# Reading a minibinder interface on a Flammeovirga DUF3299 protein

A phenylalanine on a loop of the target, a DUF3299 domain-containing protein from Flammeovirga, sat amid the hydrophobic side chains of a 94-residue minibinder. All structures here came from modelling, and all binding effects were predicted from those models rather than measured.

Target sequence: MKFLYIASLFFLILSTSSWAQISPEEVWKTLSHVEMKTYMDETLGFEVSEPIFGGEVEMIDGSMITISGYILPVDSEDGTSILSYMAFANCFFCGNAGPETVMELDTPKRQNLVNKKVIVKGRLELNRDDFFSLIYRLKNTEIVEVLN

Starting binder: MKRRRVERVKARILPDGRVEVTVDDRVFILQATEDGWIFQLTDLLKSGYTPEEALEVARIILELLREETGRPVAAKLSRDPLGAVIEFELLEPR

Predicted starting complex, target first:
């Protein structure tokens, strides 16, 4: 009499198994494959730092990804959230935060999420040319889970 | 729609080591670092300047800092979690 309930539970378990192979936190390791190169810009008269993305990063440009990190207490120019591999206190005080450790989300910053660790999903976009934006952006961002 | 031309930039080194920069009628503060100064260049965009105007202001600040200190100054534009950042490094005389 309860066979449909058991089959439904088994289907839900099967539906989730593929997703457990890649940790949302481990996506940052892939994103770390970028070299920031400094060049003298003769027109500007000063040095600029530009990203040279590794092949692994280039391969996921435009792909849907699931990634975890901390919502920073600052926002982008447009008032959108910034996701960080590291908690905010670690970003500024120990000098460990490079441009590869942060990502612009296309969602407004929500004060109740500031400094919390979240899991988000969205389409990765690489920014090569705009000095006034981060090198990583996430489009169509959905907050999947709030961890702490 | 808001294409501003930067008409006047002034810089003044404050007694506490920060730099006060006036861009037209707006005031910005460069924070002191151990080796020079740092400025969140994105703040100019928040004030309505275009990216091109913000880069021009950065170039002018660099020249003004060289004039005010009488020393070589280098600048580097980079990206950090706070946006576009320009760092000015005060160098030893050559």
């Amino acid at each position: 009499m309860k066979f449909l309930y058991i089959a439904s539970l088994f289907f839900l378990i099967l539906s989730t198994s593929s997703w457990a192979q890649i940790s949302p936190e481990e996506v940052w390791k892939t994103l770390s494959h970028v070299e920031m190169k400094t060049y003298m810009d003769e027109t500007l008269g000063f040095e600029v730092s530009e990203p040279i993305f590794g092949g692994e990063v280039e391969m996921i440009d435009g792909s849907m990804i699931t990634i975890s990190g901390y919502i920073l207490p600052v926002d982008s120019e447009d008032g959108t959230s910034i996701l960080s591999y590291m908690a905010f206190a670690n970003c500024f005080f120990c000098g460990n935060a490079g441009p590869e450790t942060v990502m612009e989300l296309d969602t407004p910053k929500r004060q109740n999420l500031v400094n919390k660790k979240v899991i988000v999903k969205g389409r990765l976009e690489l920014n090569r040319d705009d000095f006034f934006s981060l090198i990583y952006r996430l489009k169509n961002t959905e907050i999947v889970e709030v961890l702490n | 729609m808001k294409r501003r031309r930067v008409e006047r930039v002034k810089a003044r080194i404050l007694p506490d080591g920060r730099v006060e920069v006036t861009v037209d009628d707006r005031v910005f503060i460069l924070q002191a670092t151990e080796d020079g100064w740092i400025f969140q260049l994105t703040d100019l965009l928040k004030s309505g300047y275009t990216p091109e105007e913000a880069l021009e202001v950065a170039r002018i600040i660099l020249e003004l800092l060289r004039e005010e200190t009488g020393r070589p100054v280098a600048a580097k534009l980079s990206r950090d979690p706070l946006g576009a950042v320009i760092e000015f490094e005060l160098l030893e005389p050559r």

That phenylalanine, target F132, touched binder L41 and L45 in helix 1, P51, A54 and L55 in helix 2, and A84 in strand 6. Binder strand 5 paired with the target strand at E47 and S49, beside target F46. Each design was compared with the best so far, the parent sequence, and replaced it only on a predicted gain.

## 1. Position 59

With R to Q at position 59, predicted binding was stronger. In helix 2, the arginine had only grazed target L44 and F46. The glutamine packed against L44 and hydrogen-bonded to the target backbone at T43 and L44, suggesting that a shorter, neutral amide suited this edge. This became the parent sequence.

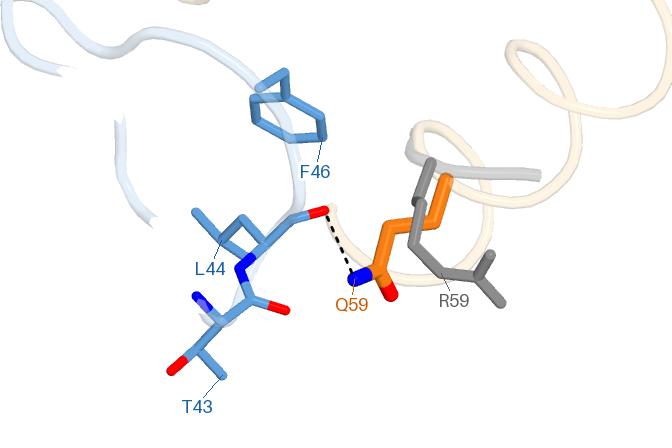
R to Q at position 59 near target T43, L44 and F46, with the old side chain gray, the new one orange and target residues blue. In every panel, a dashed line is a polar contact in that particular model; the text counts only contacts that most of the models share.

## 2. Positions 77, 79 and 84

Combining L to D at position 77, R to Y at 79 and A to V at 84 gave a large predicted loss. In strand 5, D77 hydrogen-bonded to target S49 but gave up leucine's contact with target F46. Placing a charge against target V48 and F131 was probably costly. Y79 traded backbone bonds to target R128 and D130 for bonds to S133 and I135, while V84 added target F131. No mutation could be blamed individually.

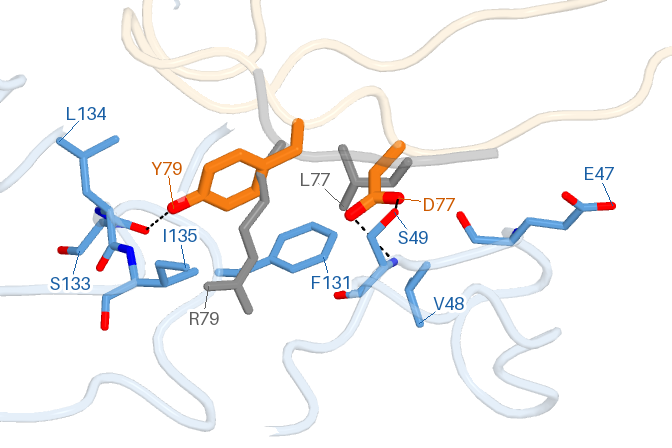
L to D at position 77 and R to Y at 79, with target E47, V48, S49, F131 and I135.

## 3. Positions 51, 75 and 84

After P to M at position 51, A to L at 75 and A to V at 84, predicted affinity was far lower. Modelling found no reliable binding arrangement. Binder A75 had rested on target F46 while pairing with E47, so leucine may have crowded the strands, though either mutation beside target F132 could have contributed.

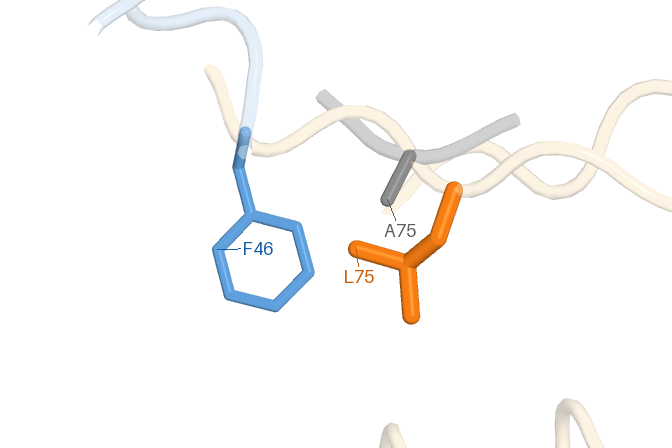
A to L at position 75, with target F46.

## 4. Position 81

P to V at position 81 left predicted binding essentially unchanged. This loop residue kept its contacts with target F92, A97, G98 and V102 and added F93, while binder L82 lost F92. The hydrophobic contact seemed merely redistributed.

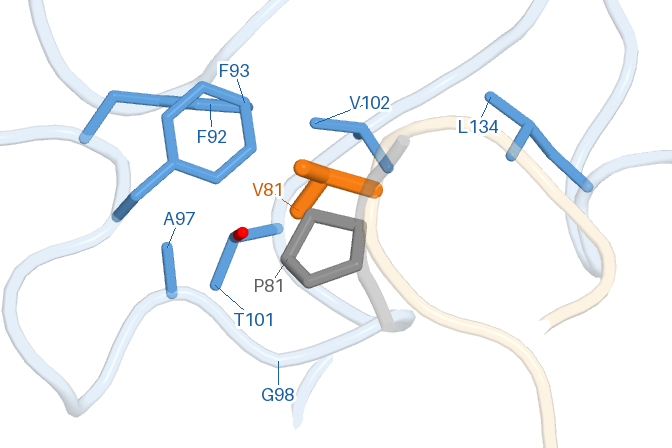
P to V at position 81, with target F92, F93, A97, G98 and V102.

## 5. Positions 76 and 81

Predicted affinity held about level with K to R at position 76 and P to A at 81. R76 stayed against target E47 but left T38, and the smaller A81 retained only target A97 and V102. The lost contacts apparently mattered little.

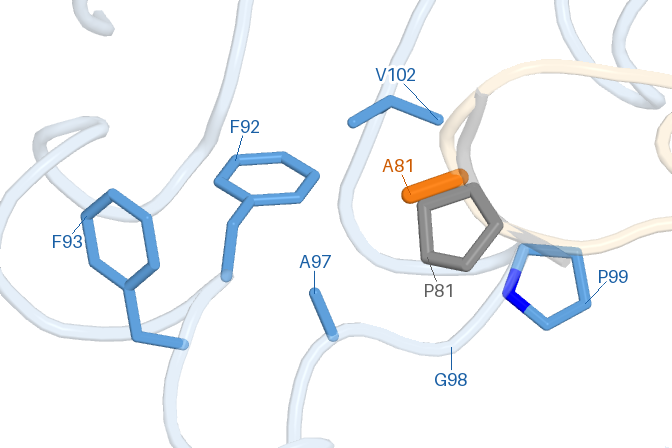
P to A at position 81, with target F92, A97, G98 and V102.

## 6. Positions 45, 82 and 84

The design carrying L to M at position 45, L to M at 82 and A to V at 84 was predicted to bind more weakly. M45 kept leucine's partners, target E77 and F132. M82 exchanged target F92 and F93 for F88, and V84 again added target F131. Every design containing V84 had now fared poorly, making its branched bulk suspect, but it was never tested alone.

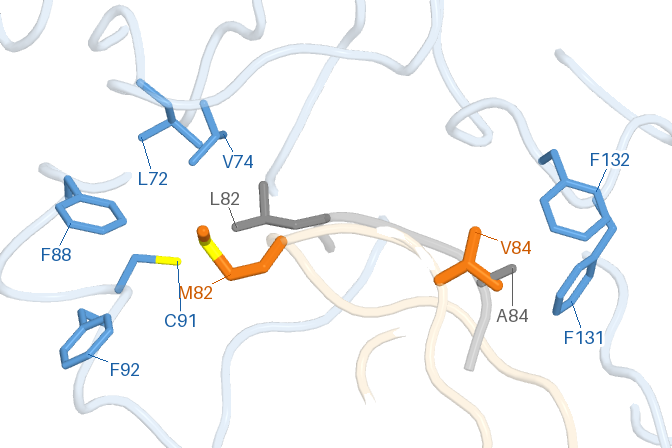
L to M at position 82 and A to V at 84, with target V74, F88, F92, F131 and F132.

## 7. Position 80

D to N at position 80 made no appreciable difference to predicted binding. The aspartate had no consistent target partner and the asparagine only brushed target L134, so this loop charge probably contributed little.

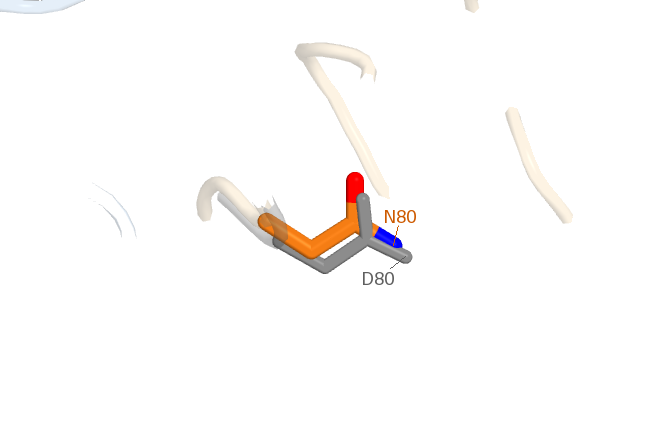
D to N at position 80, with no target residue near enough to draw.

## 8. Positions 55 and 81

Pairing L to V at position 55 with P to I at 81 produced neither a predicted gain nor a loss. The shorter V55 lost target L44 but stayed on F132, and I81 kept most of proline's partners. Binder Q59 shifted from target T43 and L44 toward F46, so its original contacts appeared replaceable.

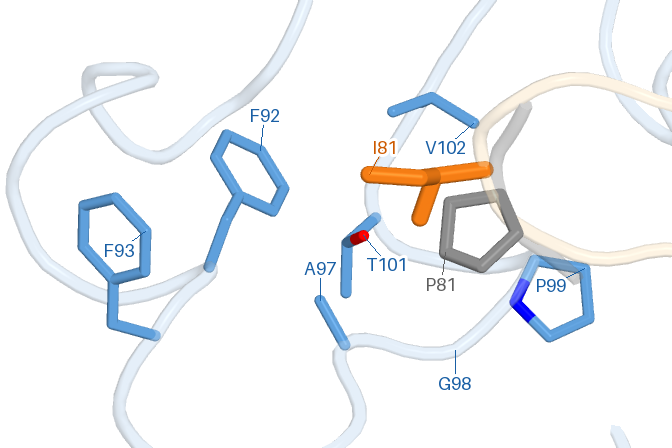
P to I at position 81, with target F92, A97, G98 and V102.

## 9. Positions 75 and 77

A to M at position 75 with L to Y at 77 sharply reduced predicted binding. The complex could not be modelled with confidence. Both original residues had paired with the target strand and packed on target F46, where larger side chains may not have fitted together. As in design 3, enlarging position 75 accompanied the loss of a dependable model.

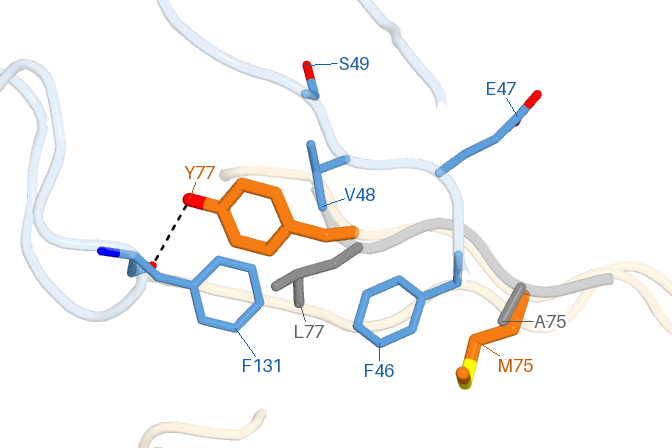
A to M at position 75 and L to Y at 77, with target F46, E47, V48, S49 and F131.

## 10. Position 41

With L to N at position 41, predicted binding was much weaker. Leucine had packed on target F132, whereas asparagine made no lasting target contact. Binder L45 and A54 also lost F132, suggesting that a polar residue here unsettled the whole hydrophobic pocket.

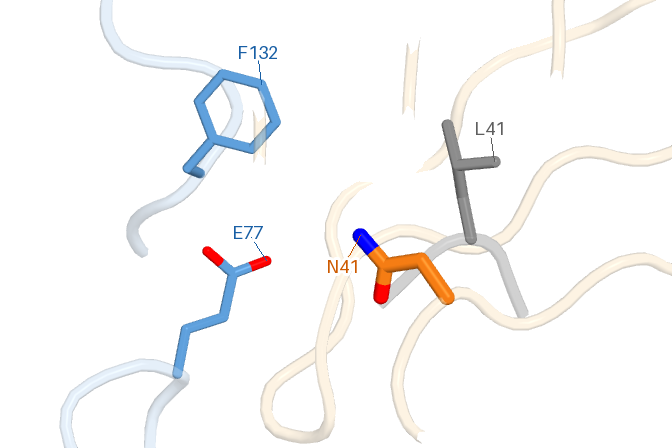
L to N at position 41, with target E77 and F132.

## 11. Positions 41 and 79

L to K at position 41 plus R to Y at 79 brought a steep drop in predicted affinity. K41 still reached target F132, but presumably brought charge into a nonpolar pocket. Y79 added target M36 and P99 and lost the backbone bond to R128. Elsewhere, binder L77 left target F46 and binder A84 left F132. The two mutations' effects could not be separated.

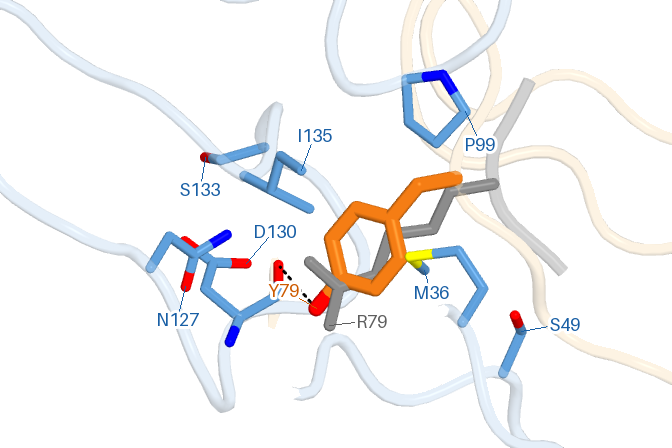
R to Y at position 79, with target M36, P99, D130 and I135.

## 12. Positions 77 and 81

Predicted binding was about the same after L to F at position 77 and P to A at 81. F77 preserved the strand pairing and exchanged target F46 for F132, while A81 again made fewer contacts than proline. A ring could fit at 77, so design 9's loss more likely involved M75 or the tyrosine hydroxyl.

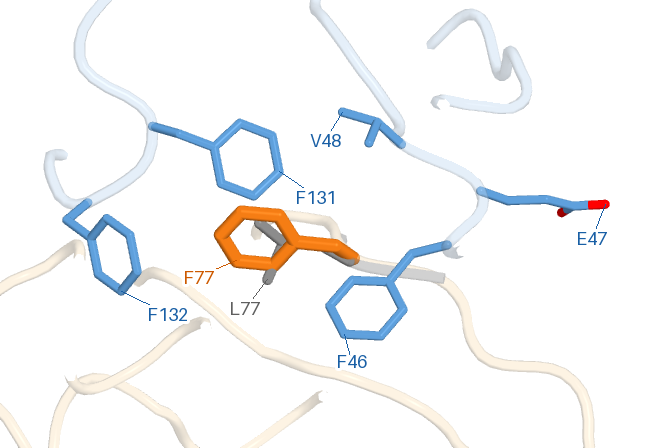
L to F at position 77, with target F46, E47, V48, F131 and F132.

## 13. Positions 58, 81 and 84

A to I at position 58, P to A at 81 and A to P at 84 together improved predicted binding. I58 offered target F46 a larger hydrophobic surface, and P84 stayed on target F132, perhaps stiffening the binder. Binder K46 gained a salt bridge and backbone hydrogen bond with target D75. Binder L41 slipped off F132, hinting that its earlier importance lay partly in supporting the pocket.

A81 had appeared in two neutral designs, making the other mutations likelier contributors, though neither was isolated. All three entered the parent sequence.

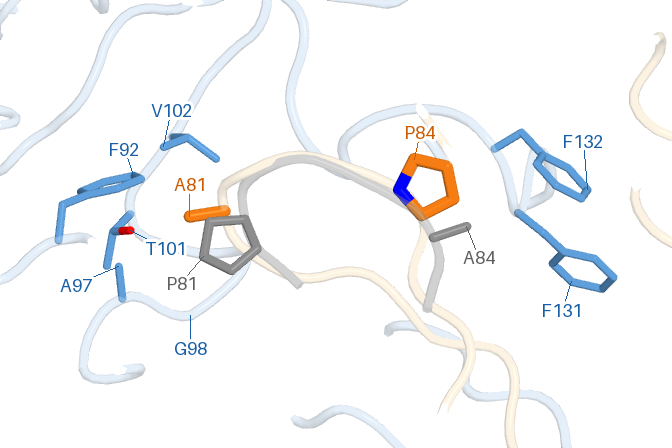
P to A at position 81 and A to P at 84, with target F92, A97, V102, F131 and F132.

## 14. Positions 76, 80 and 82

K to R at position 76, D to N at 80 and L to G at 82 scarcely moved predicted affinity. R76 and N80 kept their predecessors' contacts. G82 gave up packing on target F92 and F93, suggesting that this patch was dispensable.

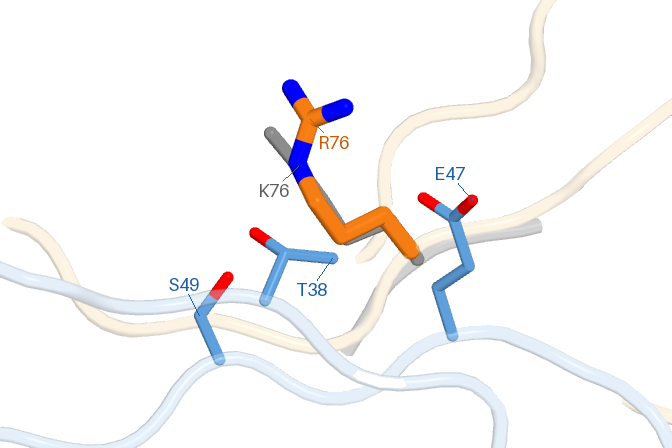
K to R at position 76, with target T38, E47 and S49.

## 15. Positions 31 and 79

The combination of Q to R at position 31 and R to Q at 79 was predicted to bind about as tightly as the parent sequence. Neither residue at 31, in strand 3, engaged the target. Q79 kept a backbone bond to target S133 and touched P99, but lost target P51, D130, F131 and I135. Arginine's charge and reach seemed unnecessary.

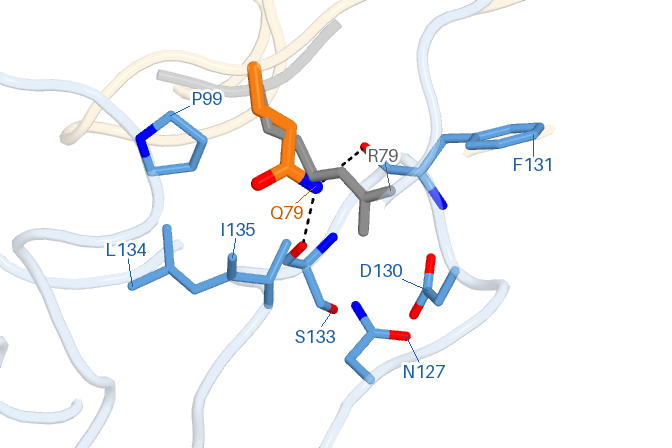
R to Q at position 79, with target P99, D130, F131, S133 and I135.

## 16. Positions 42 and 79

T to F at position 42 with R to I at 79 yielded a predicted gain. In helix 1, threonine had hardly reached target E77, whereas phenylalanine lay against target S76, E77 and S133. I79 gave up arginine's hydrogen bonds and packed on target F131, L134 and I135, a nonpolar group suited to isoleucine. Binder L41 also regained target F132. Broader packing plausibly explained the result, with the credit unresolved. Both mutations were kept.

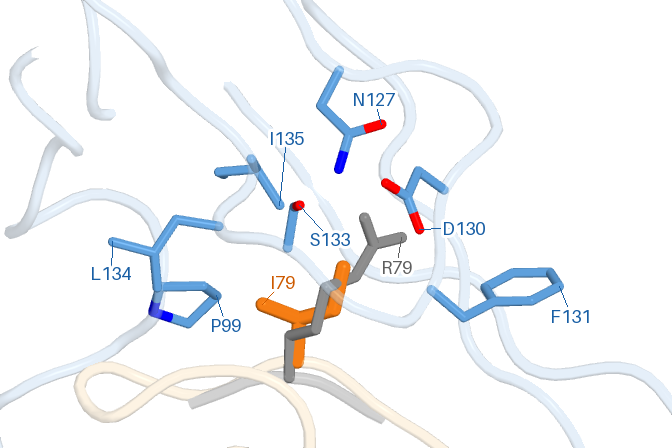
R to I at position 79, with target D130, F131, S133, L134 and I135.

## What the target wanted

Design 16 was the best overall, combining F42, I58, Q59, I79, A81 and P84. It was predicted to bind far more tightly than the starting binder, with a confidently modelled interface.

Final binder: MKRRRVERVKARILPDGRVEVTVDDRVFILQATEDGWIFQLFDLLKSGYTPEEALEVIQIILELLREETGRPVAAKLSIDALGPVIEFELLEPR

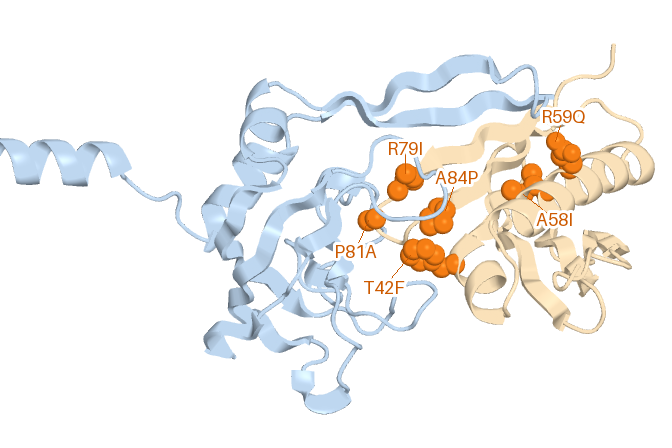
The final complex, with the target pale blue, the binder pale orange and side chains changed from the start as orange spheres.

The predictions favored a nonpolar pocket around target F132, built from binder L41, L45, P51, A54, L55 and P84. They also favored intact strand pairing with target E47 and S49, with alanine at binder position 75 and leucine or phenylalanine at 77. Glutamine at 59, bonding to the target backbone, was the only gain isolated. Within combinations, the predictions favored I58 on target F46, F42 on the loop at target S76 and E77, and I79 among target F131, L134 and I135. Binder positions 76 and 80 to 82 were largely tolerant.

The clearest thing to avoid was a polar residue at binder position 41. Bulk at 75, aspartate or tyrosine at 77, tyrosine at 79 and valine at 84 appeared only in designs with weaker predicted binding, though always alongside other mutations.